Scientist: The surface our nanobody is meant to cover is a patch of helix and loop on a YdcF family protein from Geodermatophilaceae. Both chains are numbered sequentially, without an antibody scheme.

The target is MPSRGEGGAAPRVRPRWAVLRRRRTWVAAAAGGAVLVTGAALHYLVFPSSDPGLPADAVVVLAGDPEVRLPVALQLAGAGPGLLVVSAADGEVNAPARALCEAPPRDVVVLCFEPEAPQSTRTEAQAIGELVEERGWTHVTVVTSTFHMARADLLVGRCTDAEVAVVEARPRLSGVQWARQVAAEVGGLGGALFSDPC

The starting binder is QVQLQESGGGLVQPGGSLRLSCAASGTGSSLFYAGWYRQAPGKERELVASIIGDEYINYAESVEGRFTISRDNVKNTLYLQMNSLKPEDTAMYYCRDLSTGSWGQGTQVTVSS

Here is the predicted structure of the unmutated complex.
Amino acid sequence: MPSRGEGGAAPRVRPRWAVLRRRRTWVAAAAGGAVLVTGAALHYLVFPSSDPGLPADAVVVLAGDPEVRLPVALQLAGAGPGLLVVSAADGEVNAPARALCEAPPRDVVVLCFEPEAPQSTRTEAQAIGELVEERGWTHVTVVTSTFHMARADLLVGRCTDAEVAVVEARPRLSGVQWARQVAAEVGGLGGALFSDPC
Amino acid sequence: QVQLQESGGGLVQPGGSLRLSCAASGTGSSLFYAGWYRQAPGKERELVASIIGDEYINYAESVEGRFTISRDNVKNTLYLQMNSLKPEDTAMYYCRDLSTGSWGQGTQVTVSS
Repeated sequence: MPSRGEGGAAPRVRPRWAVLRRRRTWVAAAAGGAVLVTGAALHYLVFPSSDPGLPADAVVVLAGDPEVRLPVALQLAGAGPGLLVVSAADGEVNAPARALCEAPPRDVVVLCFEPEAPQSTRTEAQAIGELVEERGWTHVTVVTSTFHMARADLLVGRCTDAEVAVVEARPRLSGVQWARQVAAEVGGLGGALFSDPC
Repeated sequence: QVQLQESGGGLVQPGGSLRLSCAASGTGSSLFYAGWYRQAPGKERELVASIIGDEYINYAESVEGRFTISRDNVKNTLYLQMNSLKPEDTAMYYCRDLSTGSWGQGTQVTVSS
């Protein structure tokens, strides 16, 4: 008369190969993601396409790396509109660029602006947008360091309806210095995507 | 810290020539953007000539065709060749490293009979 009850089901143990396969799948996905991010950084920040830079109504040089940026900007301004617009941002690094405001080359008109404090590429972009509107420019060329081109294009383009061309000034950097600049620009681009338009 | 030392000033007759030198020393000196300024008694300091790299040279109108600025980046030295000197060129001449904002102490140029 009494029926024999079955024992409780044994707990299911996941096989070790299934756990290792899941970890290998996540490692492979992370490695694939790293390759894509590295490839994008090389394409946009290390080896970007540079615009021809002319024709332009003005050539703008962004503050920073003046020994790299100024020769490129001066050559374009002299070959084109004869007008160089200089970011007169503060700091000892930018002193050679600010010196053009006092002592311009003979063949180029120099127009200087001071970005609003706290000074940044964003406040430079805002000042450029105001100059474009005030002067009625339709084509502006921006000269900046290679690693900065993508962020400069984004930020300046937000502040004006003028056609913006971005021309590289390529620095001579070690591999470590390149990695540092790329990391800083990735952070800056991330911040720019989540900030106000202009 | 950049230090600038001018030399080559002196007394010369009208129509004569002088060559000024500015040797830069210290950490961070490049003379990539540099120039010569002058100050006559009772006048404001004025730009005479400036150079960016090797190619972008600017002269004051009063010295164009008579003065030549040049730079030797191996010796880290800035030059001003002054030809056909006039009494109006009499001034204290200063070297400036525009990359650092540093000034030299000056060298006197006197053009007199």

Colleague: The structures and outcomes here are computed, so real binding may differ. Each candidate is compared with the template, the best design so far.

Scientist: Take binder mutations S30G/Y56E/L98V, across all three CDRs. The starting design has no reliable placement, so the old residues have no known partners. What is the predicted effect?

Colleague: Decline. The candidate has no dependable pose either, so contacts cannot explain it.

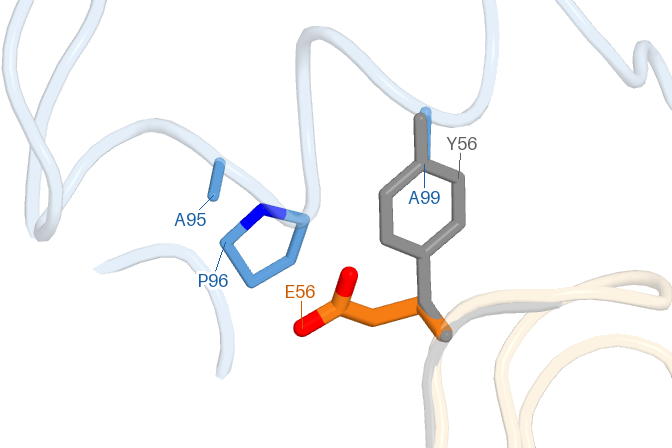
Y56E near target A95, P96 and A99, with the old binder overlaid on the new pose, the old side chain gray, the new one orange and target residues blue. In every panel, a dashed line is a polar contact in that particular model; the discussion ignores those that don't recur across predictions.

Scientist: Is F32N/R96Q/L98F, in CDR1 and CDR3, predicted to bind more tightly than the template?

Colleague: No, more weakly. Its placement is uncertain, and no single mutation can be blamed.

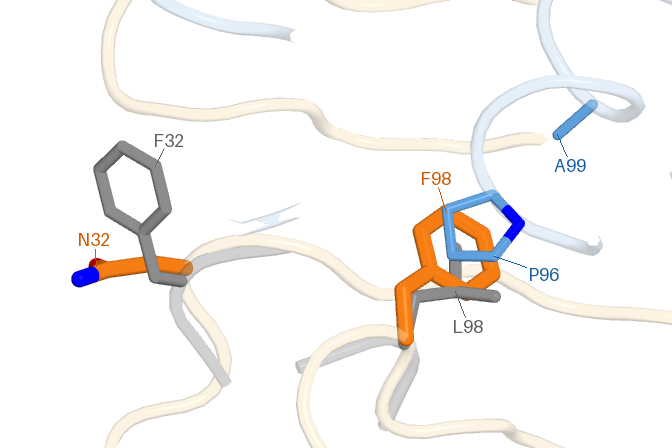
L98F and F32N near target P96 and A99, with the old binder overlaid on the new pose.

Scientist: Should Y33F/I57K/S99N, one mutation per CDR, strengthen or weaken binding?

Colleague: It is predicted to weaken it, with no settled interface to show why.

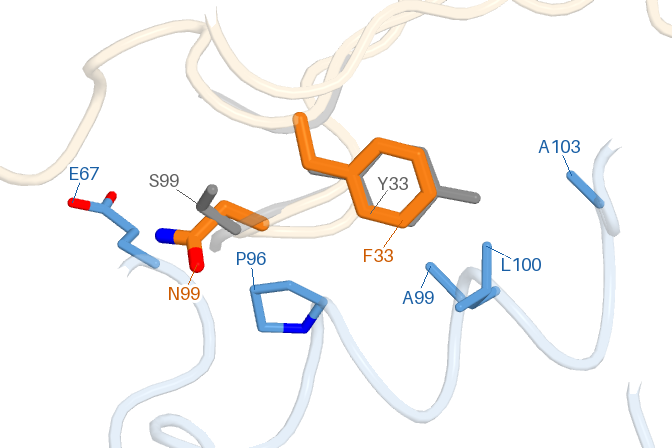
Y33F and S99N with target E67, P96, A99, L100 and A103.

Scientist: S30N/Y33N/Y56T replaces a serine and two tyrosines in CDR1 and CDR2. Is modelled binding worse?

Colleague: Yes. It gives up aromatic surface, but without a trustworthy pose I can't call that the cause.

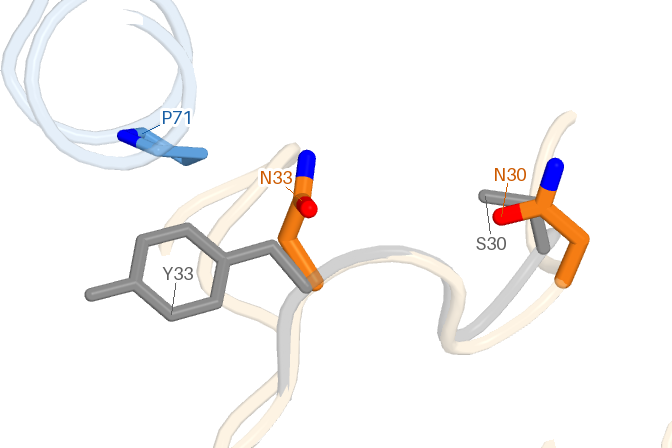
Y33N and S30N near target P71, with the old binder overlaid on the new pose.

Scientist: S99K puts a long, positive side chain in CDR3. What is the prediction?

Colleague: Decline. The binder still finds no definite position.

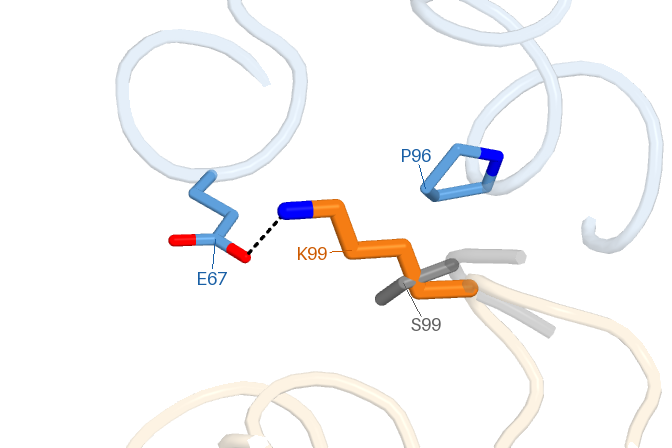
S99K with target E67 and P96.

Scientist: Does Y56K, trading a CDR2 ring for a charge, tighten predicted binding?

Colleague: No, it loosens it, and the lysine has no partner I can trust.

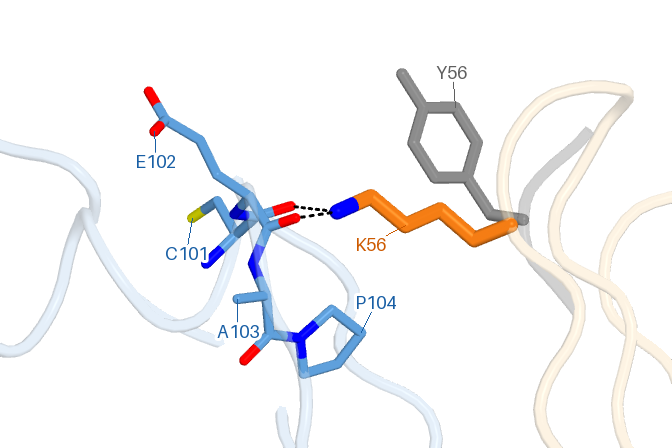
Y56K near target C101, E102, A103 and P104, with the old binder overlaid on the new pose.

Scientist: Y33E puts an acid in CDR1. Is binding expected to get stronger or weaker?

Colleague: Weaker, with the pose unresolved. The starting design remains the template.

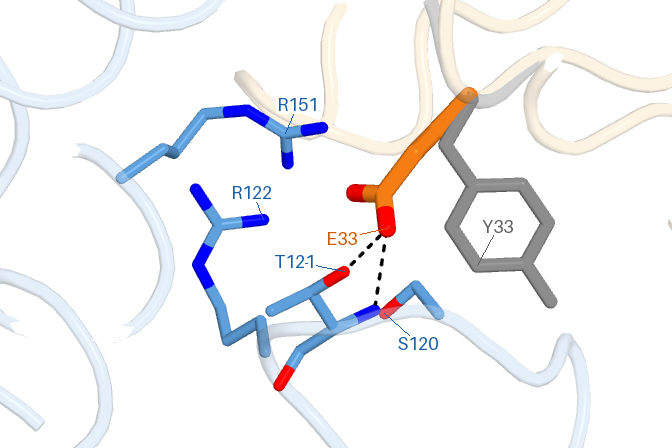
Y33E near target S120, T121, R122 and R151, with the old binder overlaid on the new pose.

Scientist: Next is L98F alone, at a CDR3 leucine with no established contact. Is it predicted to bind worse?

Colleague: No, far better, and it becomes the template. The binder now takes a definite pose, with F98 resting against target A103. Alanine's small side chain leaves room for a broad ring, which may help seat the binder. Since F32N/R96Q/L98F fared poorly, one or both of its other mutations apparently cancelled the benefit.

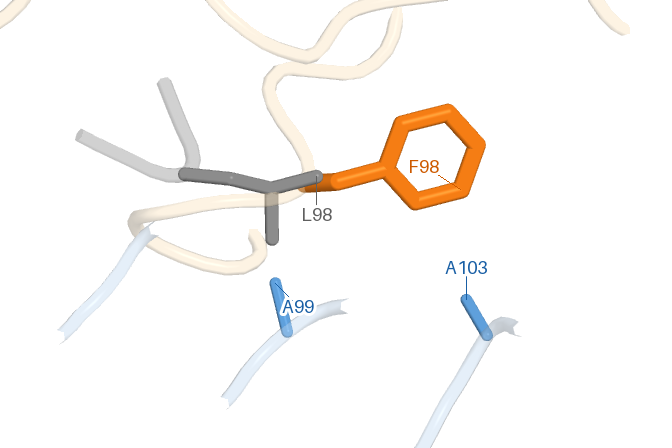
L98F with target A99 and A103.

Scientist: Now Y33F on this template. Binder Y33 lies against target A99 and L100 and hydrogen-bonds to the backbone of A103. The prediction?

Colleague: Decline. F33 keeps the packing but lacks the hydroxyl for that bond. Elsewhere, binder E64 gains a salt bridge with target R106, while binder N58 loses its hydrogen bond to target D107. The hydroxyl probably helps fix the binder's alignment, and the new salt bridge doesn't seem to compensate.

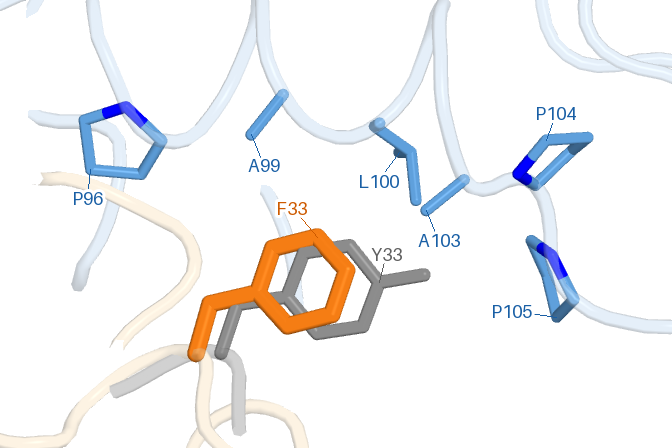
Y33F with target P96, A99, L100, A103, P104 and P105.

Scientist: Y33D/N58H/F98K changes that tyrosine, the CDR2 asparagine bonded to target D107, and the ring on target A103. Is modelled binding tighter?

Colleague: No, it is far weaker, and the defined pose disappears. Charges would be costly to bury against this nonpolar patch, though the mutations' effects can't be separated.

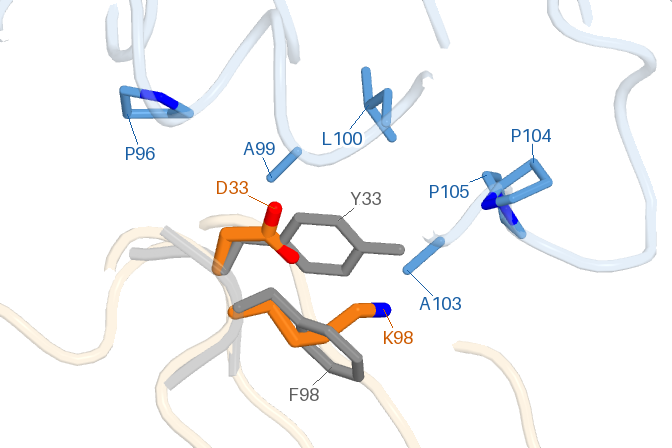
Y33D and F98K near target P96, A99, L100, A103, P104 and P105, with the candidate overlaid on the earlier pose.

Scientist: Binder I52, in CDR2, touches target L74. Is I52Y predicted to strengthen or weaken binding?

Colleague: To weaken it greatly, leaving no reliable placement. Isoleucine is compact and nonpolar, and a long ring tipped with a hydroxyl may not fit the same space.

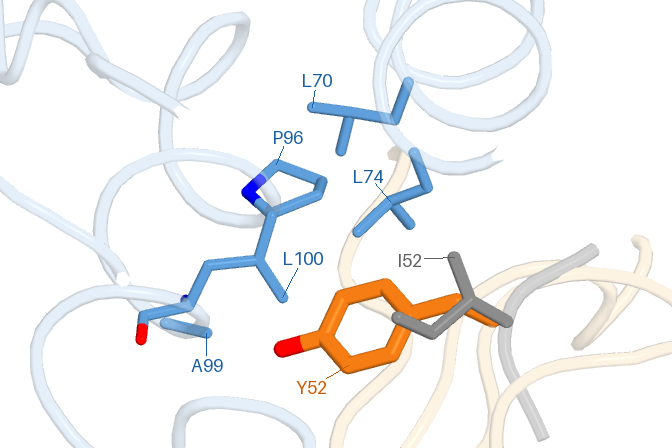
I52Y with target L70, L74, P96, A99 and L100.

Scientist: G101N changes a CDR3 glycine with no lasting target contact. Is computed binding worse?

Colleague: No, it is better, and this is the new template. N101 makes no lasting contact either, but binder Y56 now leans on target D107. Replacing a flexible glycine might steady the loop, although the contacts don't establish that.

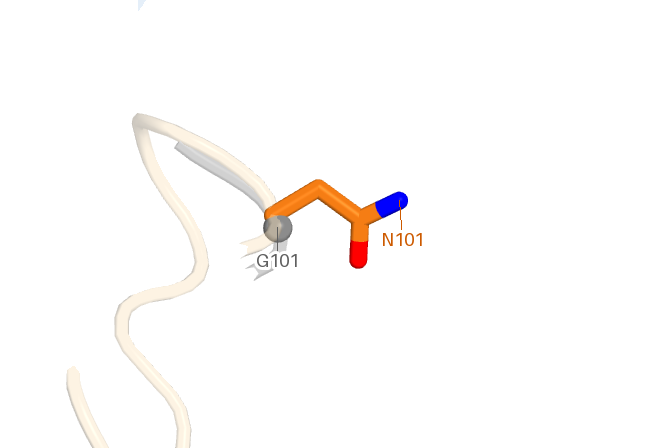
G101N, with no target residue close enough to be drawn.

Scientist: Consider Y56H/Y59R/S99I. Binder Y56 touches target L74, P105 and D107 and hydrogen-bonds to D107. Y59 bonds through its backbone to target R106, and S99 sits against target A95 and P96. What is the predicted effect?

Colleague: Improvement, so all three carry forward into the template. H56 keeps the L74 contact and the D107 bond but no longer packs against P105 or D107. R59 keeps the backbone bond, which needs no particular side chain. I99 covers A95 and P96, plausibly a good match for their hydrocarbon surfaces. Binder I52 also now reaches target L100 and P105. No one mutation can take the credit.

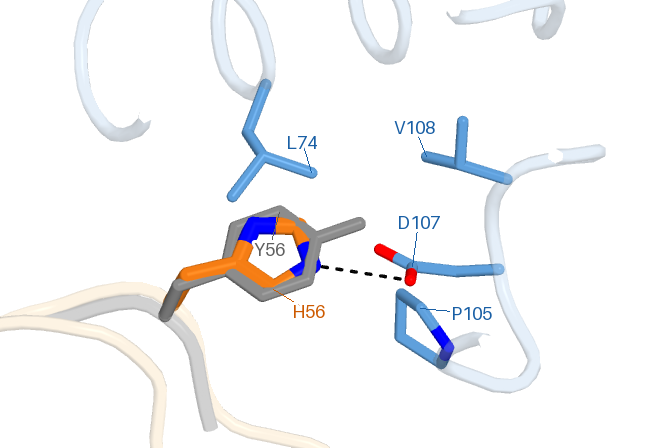
Y56H with target L74, P105, D107 and V108.

Scientist: I99N replaces that isoleucine on target A95 and P96. Is it expected to bind more tightly?

Colleague: No, far more weakly, and the pose becomes uncertain. An amide probably finds little to bond with on those side chains. Serine was tolerated here, so polarity may cost more in a larger residue, which would also fit the S99K result.

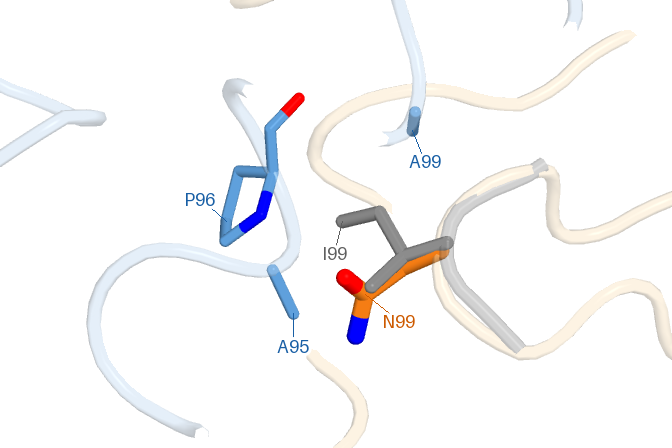
I99N near target A95, P96 and A99, with the candidate overlaid on the earlier pose.

Scientist: And I52N, where the binder's isoleucine meets target L74, L100 and P105? Is predicted binding stronger or weaker?

Colleague: Much weaker, with no dependable pose. Asparagine is similar in size but polar. Together with I52Y, this suggests the position needs both a compact shape and a nonpolar surface.

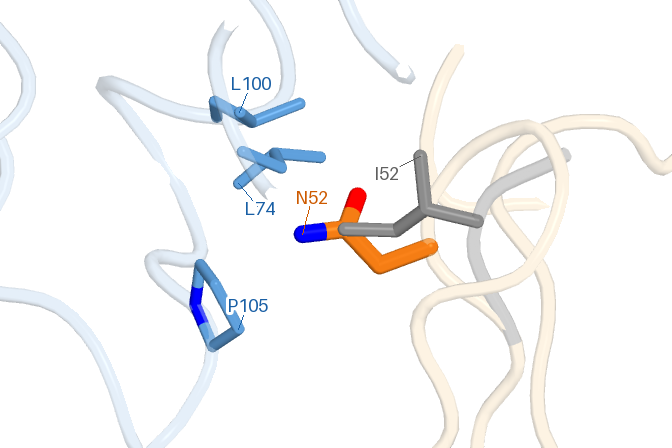
I52N near target L74, L100 and P105, with the candidate overlaid on the earlier pose.

Scientist: Which design is best overall?

Colleague: The one carrying Y56H/Y59R/L98F/S99I/G101N. It has a confidently modelled interface and is predicted to bind far better than the start.

Its sequence is QVQLQESGGGLVQPGGSLRLSCAASGTGSSLFYAGWYRQAPGKERELVASIIGDEHINRAESVEGRFTISRDNVKNTLYLQMNSLKPEDTAMYYCRDFITNSWGQGTQVTVSS

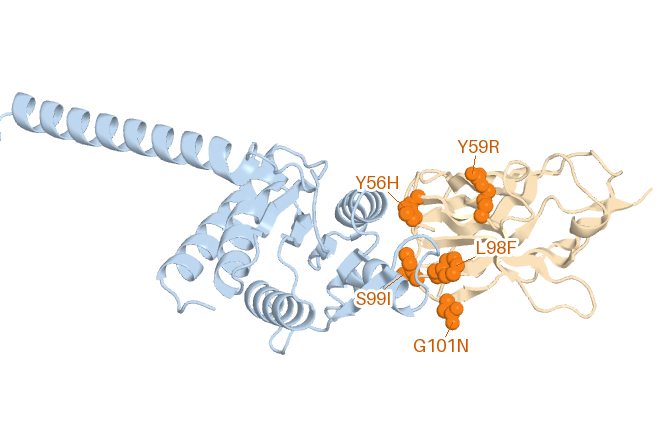
The whole final complex, with the target pale blue, the binder pale orange and side chains that differ from the start as orange spheres.

Scientist: So what does this target want from a binder?

Colleague: The predictions favor nonpolar coverage of its helices, with hydrogen bonds around the edge. On the binder, that means phenylalanine at 98 against target A103, isoleucine at 52 among target L74, L100 and P105, and isoleucine at 99 over target A95 and P96. Position 33 favors tyrosine, which both packs and bonds to the target's backbone.

Along the target's loop, binder H56 and N58 bond to D107, and the backbone of binder R59 bonds to R106. Binder F32 lies against target E67, L70 and P71, and binder S30 bonds to E67, though neither position was changed alone. Away from the contacts, asparagine is favored over glycine at binder position 101.

The predictions argue against removing the hydroxyl at binder position 33, putting a bulky or polar side chain at 52, or bringing amides and charges onto the nonpolar patch covered by 33, 98 and 99.